# Tuning an antibody against a Pontibacter DUF4265 protein

The starting design was an antibody Fv, with a heavy chain (HC) and a light chain (LC), set against a DUF4265 domain-containing protein from Pontibacter. All structures and binding effects here were predicted by computer, not measured in a lab.

Target: MKKIIFKFWNDILDEDYVERVWAEPIDEEKGHYKIDNIPYFVTSYSDGDVVRVENEFEELVVKELIKPSGNTTINIIFFECANKQGVLDKLTSFGCEYEGMENFITGYYSVNVPEAVDYKPIYKLLNELELAEQLSFREA

Starting design: VH: QVQLVQSGAEVRKPGASVKVSCKASGDTSSGLIYSWVRQAPGQGLEWMGSIFPTFGAAAYAQKFQGRVTITADESTSTAYMELSSLRSEDTAIYYCAREDGLGFPFESWGKGTLVTVSS VL: DIQMTQSPSTLSASIGDRVTITCRASEGIRKYLAWYQQKPGKAPKLLIYKASSLQSGAPSRFSGSGSGTDFTLTISSLQPDDFATYYCQQDLRLPYTFGGGTKLEIK

Co-folded model of the target and the binder:
């Protein structure tokens, strides 16, 4: 298990950002690593994706997607009025996993929707809650 | 490797406050979290709180909520922990530690700062 | 809060022995578990991360295993330098919590 890093413009923060994720080596000579956690901010990458890295100053920096996992990453920010735990429990009942930013960004969660999980009821739930001003969400 | 250099030992009376510093040398990129972990004599490790300087946000263990303040100065790559209303049971070694984001271990540790609280 | 229960609290063993220390989480933490070694008068030092990955510079006689709630640190052949206290820690969720420690005494 190795740390790999993304360097990108973070649209949520409106700044350049460095995000680190765990990854499993697939082919170290080719620089291929499989992502092994749910990204918090970087877009267009998900848990289980195979990526190519390059060594930059002793850091493994992601350069391109090699093989998509088929998983979808959703970022959610719950507003104070929301039943946050109820929504998170429902997402896990659909088969999703999630990770939160704790008190560093209150109400911010990153959700992994596995390829095998039906996305339609998840989108419907989140869209209804967004229209009701309970949360905001994006597909990463 | 990052080195975390902590301020020197402190002696305080009950009811006073103490502020311990932790200066990072080396990598100061975004996305890093600084934490404070204490160890009373003969006891185990106890997480006190952390700061994520990128967000200007700190999180605290419930036990210390209201008595501890953790801050960071990005211009000097220094984190601070201030503990107020000191009691004799606050006598401990206070470590700073760093992690590469949530879900990463404490890979780098300072050498610790002994704080002694006695009458 | 996730409680981390570590056993044994003290362990005496001979040089060359295979040593096993266990750690149990009160709820599932997947593989977000670290092991630290602490020698008297020194800061803790990371040995194992992500339950089973050996930290750079740690001796290969150390290994970690487990997932979910039950985790094990193993020393395959105990050496004199391994006299220390060992802590497990979950890093899945705040508050971060440590096991109570295992003091390893070498006979």
């Amino acid at each position: 298990m190795k740390k790999i890093i993304f360097k990108f413009w973070n649209d949520i923060l409106d700044e350049d950002y460095v995000e680190r994720v765990w990854a499993e080596p697939i082919d170290e000579e080719k620089g291929h690593y499989k992502i092994d956690n749910i990204p918090y901010f970087v877009t267009s990458y998900s848990d289980g994706d195979v990526v190519r890295v390059e060594n930059e100053f002793e850091e493994l920096v992601v350069k391109e997607l090699i093989k998509p996992s088929g998983n979808t990453t959703i970022n959610i920010i719950f507003f104070e009025c929301a039943n946050k735990q109820g929504v998170l429990d429902k997402l896990t009942s659909f088969g999703c996993e999630y990770e939160g930013m704790e008190n560093f960004i209150t109400g911010y969660y990153s959700v992994n929707v596995p390829e095998a999980v039906d996305y339609k009821p998840i989108y419907k739930l989140l869209n209804e809650l967004e229209l009701a001003e309970q949360l905001s969400f994006r597909e990463a | 490797q990052v080195q975390l250099v902590q301020s020197g030992a402190e002696v305080r009376k009950p009811g006073a406050s103490v502020k311990v510093s932790c200066k990072a040398s080396g990598d100061t990129s975004s996305g890093l979290i600084y934490s404070w972990v204490r160890q009373a004599p003969g006891q185990g490790l106890e997480w006190m709180g952390s700061i994520f300087p990128t967000f200007g946000a700190a999180a605290y263990a419930q036990k210390f909520q209201g008595r501890v303040t953790i801050t960071a100065d990005e211009s000097t790559s220094t984190a601070y922990m201030e503990l107020s209303s000191l009691r004799s049971e606050d006598t401990a070694i206070y470590y700073c530690a760093r992690e590469d984001g949530l879900g990463f271990p404490f890979e780098s540790w300072g050498k610790g700062t002994l704080v002694t609280v006695s009458s | 809060d996730i409680q981390m229960t570590q056993s044994p609290s003290t362990l005496s063993a001979s040089i060359g022995d295979r040593v096993t220390i266990t750690c149990r989480a009160s709820e599932g933490i997947r593989k977000y578990l670290a092991w630290y070694q602490q020698k008297p008068g020194k800061a803790p030092k990371l040995l194992i991360y992500k339950a089973s990955s050996l930290q750079s510079g740690a001796p290969s006689r150390f290994s970690g295993s487990g997932s979910g709630t039950d985790f094990t640190l193993t020393i395959s052949s105990l050496q004199p330098d391994d006299f220390a206290t060992y802590y497990c820690q979950q890093d899945l969720r705040l508050p971060y919590t440590f096991g109570g420690g295992t003091k390893l005494e070498i006979k």

Numbering runs sequentially along each chain. CDR-H3 lay against the target's strands, with HC F104 touching K3, R20, V21 and W22. Nearby, HC I33, F52, A57, A59 and L102, together with LC L94, surrounded the target's own F104, a loop residue. Salt bridges linked the antibody to target K3, D36 and E99.

## 1. HC S30V + HC F55W + LC S53W

HC S30 made a backbone hydrogen bond to target R20, HC F55 rested on L13, F41, M101 and I105, and LC S53 grazed M1. My read on this mutant is a probable large loss in affinity.

No reliable binding pose emerged. Tryptophan may have overfilled the hydrophobic site around HC F55, but any of the mutations could have been responsible.

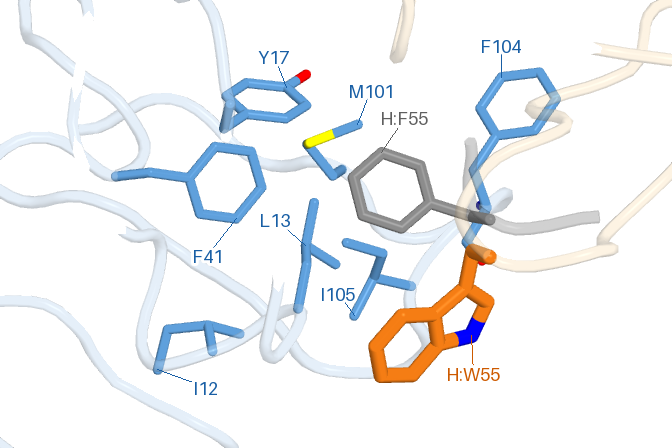
HC F55W near target L13, F41, M101 and I105, with the old side chain gray, the new one orange and target residues blue. Each close-up shows one of several predicted models, with close polar atoms joined by dashes; a bond that most other predictions lack is treated as absent in the text.

## 2. HC A57L + LC L94T

Both original residues touched target F104, and LC L94 also met E102 through packing and a backbone hydrogen bond. Predicted binding to the target was severely impaired.

The complex could not be placed with confidence. One mutation added bulk beside the target's ring while the other removed hydrophobic surface, and their effects could not be separated.

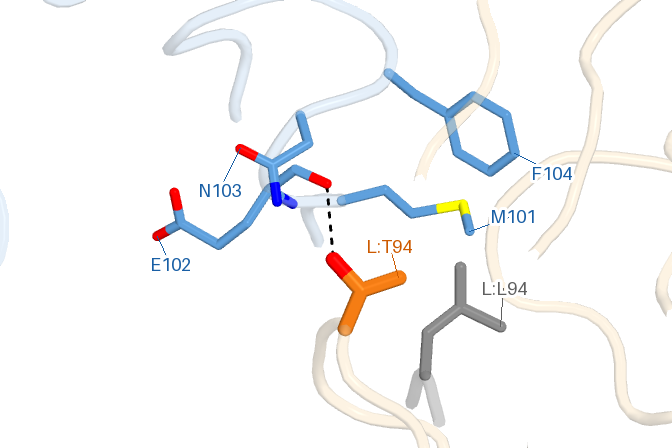
LC L94T beside target M101, E102, N103 and F104.

## 3. HC F52W + HC F104Y + LC L94F

HC F52 sat against target M101 and F104, HC F104 covered K3 and R20 through W22, and LC L94 touched E102 and F104. This mutant looked like a far worse binder in the prediction than the best design so far, still the original.

Its pose was uncertain. Every mutation enlarged a residue already in contact, so crowding was plausible, though the culprit remained unknown.

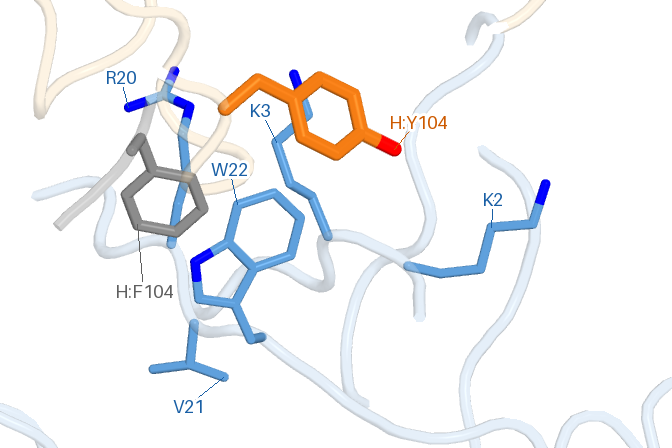
HC F104Y, overlaid on the earlier design's pose, with target K3, R20, V21 and W22.

## 4. HC L32Y

HC L32, in CDR-H1, only brushed target R20. Carrying tyrosine there, the antibody formed a predicted interaction that roughly matched the original's.

The tyrosine lay against R20 and hydrogen-bonded to it. Elsewhere, LC L94 traded its contacts with target E102 for N103, and HC A59 lost touch with target F104. Those shifts may have offset the gain, and the mutation was not kept.

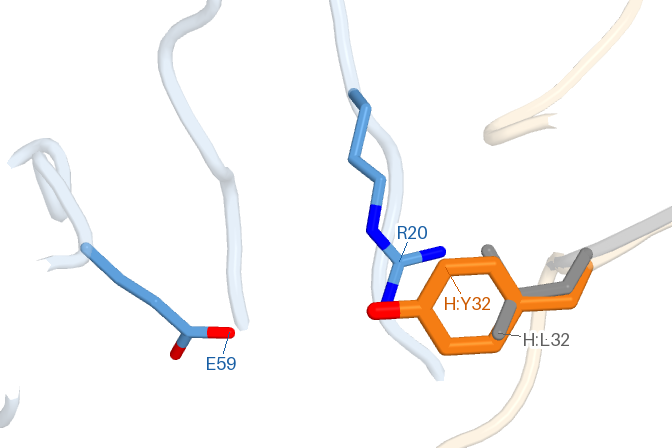
HC L32Y with target R20 and E59.

## 5. LC Y49T

This framework tyrosine touched target M1 and W22 and hydrogen-bonded to the M1 backbone. My read on LC Y49T is probably no real difference in affinity.

Threonine kept the W22 contact but lost M1, which LC S53 picked up. That compensation may explain why the ring was dispensable. The original design stayed in place.

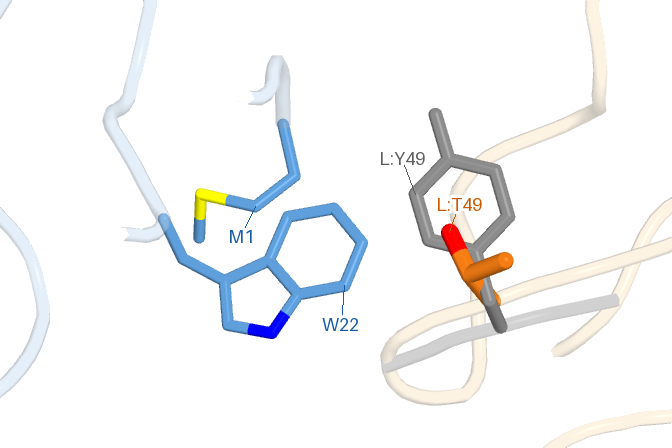
LC Y49T beside target M1 and W22.

## 6. HC I33W + HC E107D

HC I33 leaned on target F104, and HC E107 formed a salt bridge with K3. Binding under this pair was predicted to be badly impaired.

No dependable pose showed why. Tryptophan could have crowded the target's ring, or the shorter aspartate could have fallen short of the lysine.

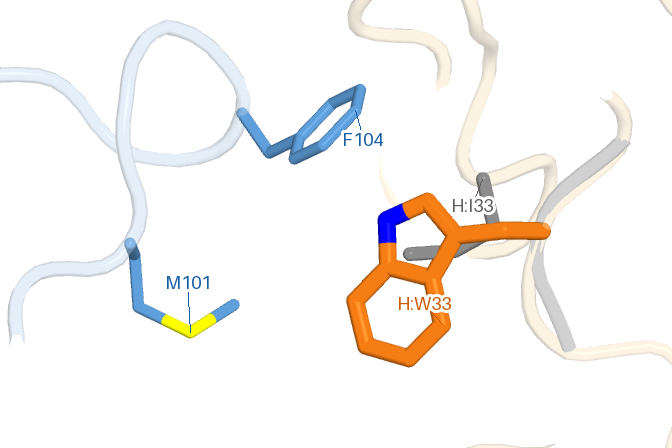
HC I33W, overlaid on the earlier design's pose, with target M101 and F104.

## 7. HC G31S

HC G31 made only glancing contact with target Y17 and R20. The serine variant was modelled as a much worse binder than the best design so far.

Serine settled against Y17, but HC S30 lost its backbone hydrogen bond to R20, and HC D100 no longer packed against K3. Glycine permits backbone angles that other residues resist, so even this small side chain may have reshaped CDR-H1.

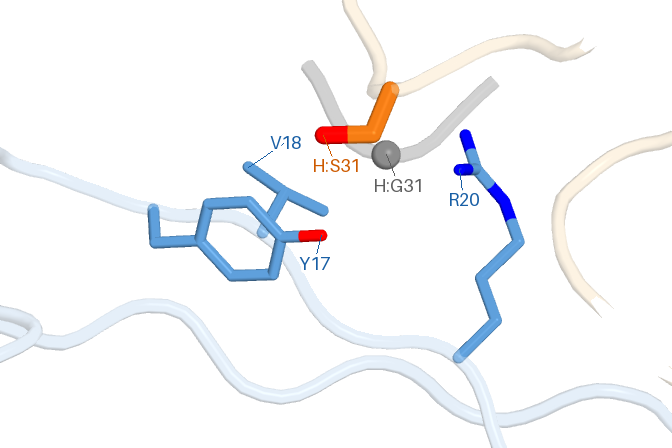
HC G31S near target Y17, V18 and R20.

## 8. LC L94N

LC L94, in CDR-L3, contacted target E102 and F104. Carrying asparagine, the antibody formed a far weaker predicted interaction than the original.

There was no trustworthy pose, but this time the mutation stood alone. Asparagine is near leucine in size and much more polar, suggesting that the target's ring needed a hydrophobic neighbor. The earlier threonine and phenylalanine mutants, though they carried other changes, were consistent with a preference for leucine's shape too.

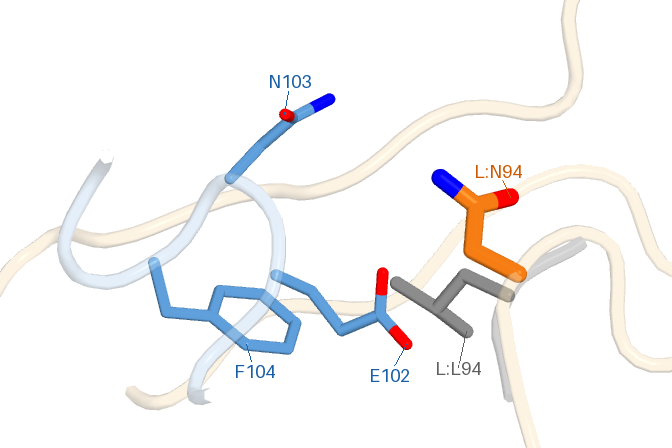
LC L94N, overlaid on the earlier design's pose, with target E102, N103 and F104.

## 9. HC F52M

HC F52, in CDR-H2, pressed against target M101 and F104. My read on methionine here is a probable gain in affinity, making this the best design so far.

Methionine kept the same partners, so the contacts alone did not explain the gain. A flexible hydrophobic chain may have fitted more comfortably than a rigid ring.

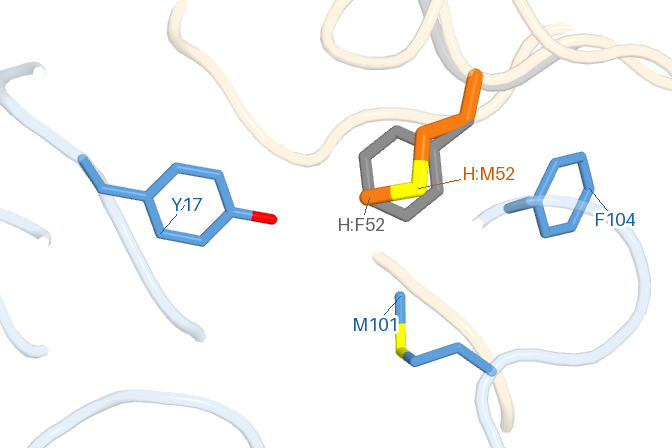
HC F52M with target Y17, M101 and F104.

## 10. HC L32Y + HC T54N

In the methionine-bearing design, HC L32 rested on target R20 and HC T54 on Y17. Predicted binding improved, and both mutations were carried forward.

Tyrosine again added a hydrogen bond to R20. Asparagine held on to Y17 and hydrogen-bonded to E15, a natural partner for its amide. Since HC L32Y had been neutral in the original background, asparagine was the likelier contributor, but it was never tested alone.

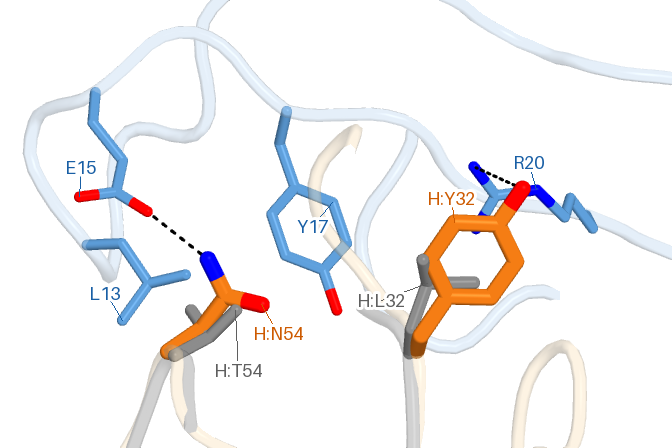
HC T54N and HC L32Y with target L13, E15, Y17 and R20.

## 11. HC M52L + HC D100G + HC G103K

HC M52 touched target M101 and F104. In CDR-H3, HC D100 lay against K3 and R20, forming a salt bridge with K3, while HC G103 made a backbone hydrogen bond to W22. The mutant looked like a better binder in the prediction and replaced the best design so far.

Lysine preserved the W22 bond and formed a salt bridge with target E99. Leucine retained only F104, and glycine gave up the K3 bridge. HC Y32 also lost its hydrogen bond to R20, and HC S30 its contact with Y17. The new charge pair may have outweighed these losses, although no mutation could be credited individually.

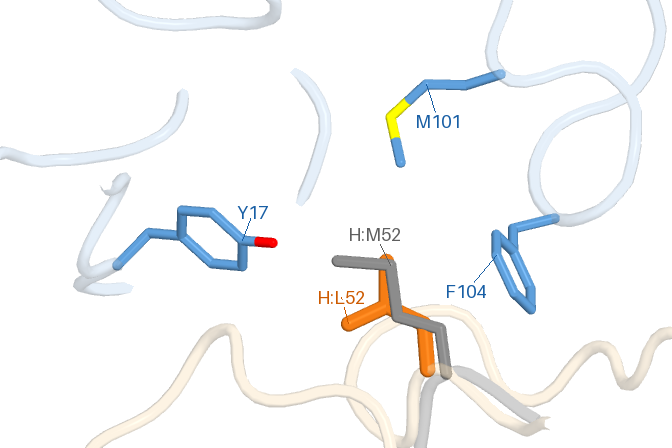
HC M52L with target Y17, M101 and F104.

## 12. HC S29T

HC S29 sat at the fringe of the interface, just reaching target V18 and R20. With threonine, the computed interaction was about as strong as that of the best design so far.

A hydrogen bond to R20 appeared, perhaps worth little where water could compete for it. The mutation was not kept.

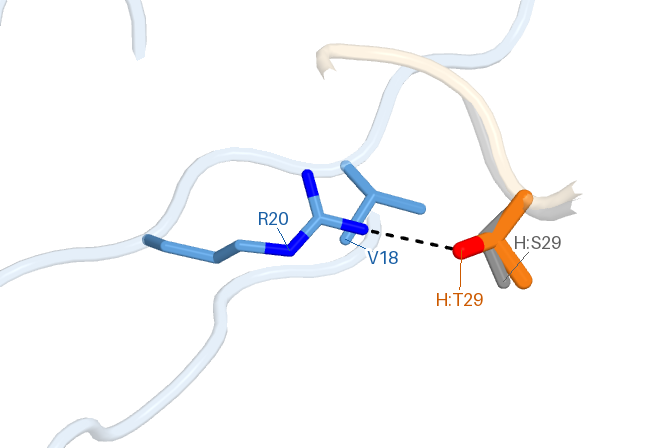
HC S29T near target V18 and R20.

## 13. HC S29Q

The same serine, lightly touching target V18 and R20, became glutamine. My read on HC S29Q is probably no real change in affinity.

The longer side chain hydrogen-bonded to target E59. As with threonine, an extra bond at the rim seemed to add little, and serine stayed.

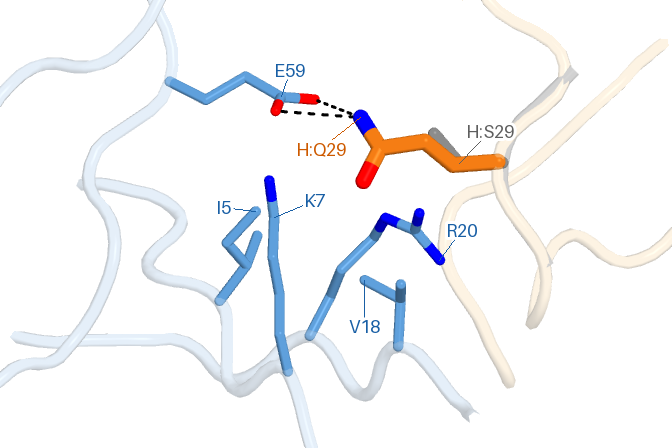
HC S29Q among target K7, V18, R20 and E59.

## 14. HC I33E

HC I33 supplied a branched hydrocarbon surface to target F104. Under glutamate, predicted binding was sharply impaired.

The new side chain still touched the ring, but it probably paid heavily for holding a charge in hydrophobic surroundings. Isoleucine was retained.

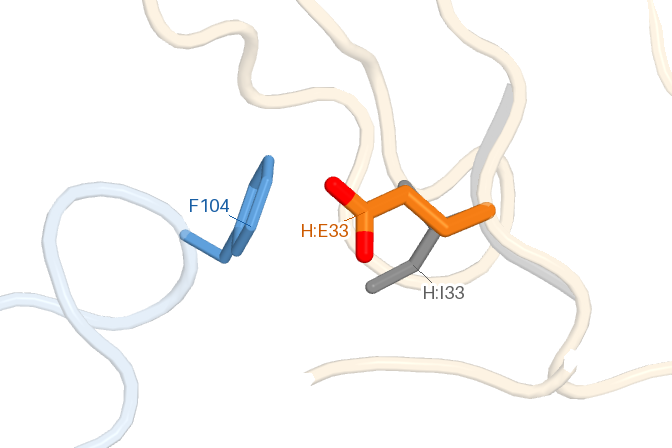
HC I33E beside target F104.

## What this target wants

The best design overall came from mutant 11, carrying HC L32Y + F52L + T54N + D100G + G103K relative to the start. It had a confidently modelled interface and was predicted to bind far better than the original.

Final design: VH: QVQLVQSGAEVRKPGASVKVSCKASGDTSSGYIYSWVRQAPGQGLEWMGSILPNFGAAAYAQKFQGRVTITADESTSTAYMELSSLRSEDTAIYYCAREGGLKFPFESWGKGTLVTVSS VL: DIQMTQSPSTLSASIGDRVTITCRASEGIRKYLAWYQQKPGKAPKLLIYKASSLQSGAPSRFSGSGSGTDFTLTISSLQPDDFATYYCQQDLRLPYTFGGGTKLEIK

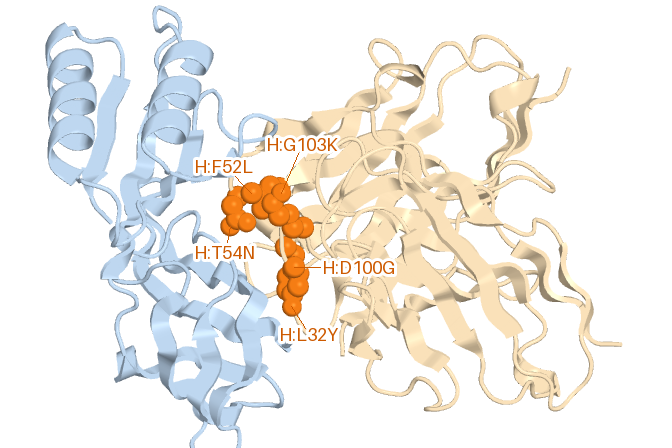
The final complex, with the target pale blue, the antibody pale orange and changed side chains as orange spheres.

The predictions favored medium-sized, nonpolar side chains around target F104: isoleucine at HC 33, methionine or leucine at HC 52, and leucine at LC 94, alongside HC L102. HC F55 covered target L13, F41 and I105, while HC F104 and P105 met W22. Both phenylalanines stayed, though neither was changed alone.

Around this core, the favored design paired HC K103 and LC R30 with target E99, HC E107 with K3, and the amide of HC N54 with E15. Extra hydrogen bonds from HC 29 brought no clear benefit, and LC 49 tolerated a smaller residue.

The predictions argued against charge at HC 33, a polar residue at LC 94, and replacing the glycine at HC 31. Added bulk around target F104 also looked risky, although that evidence came only from combined mutations.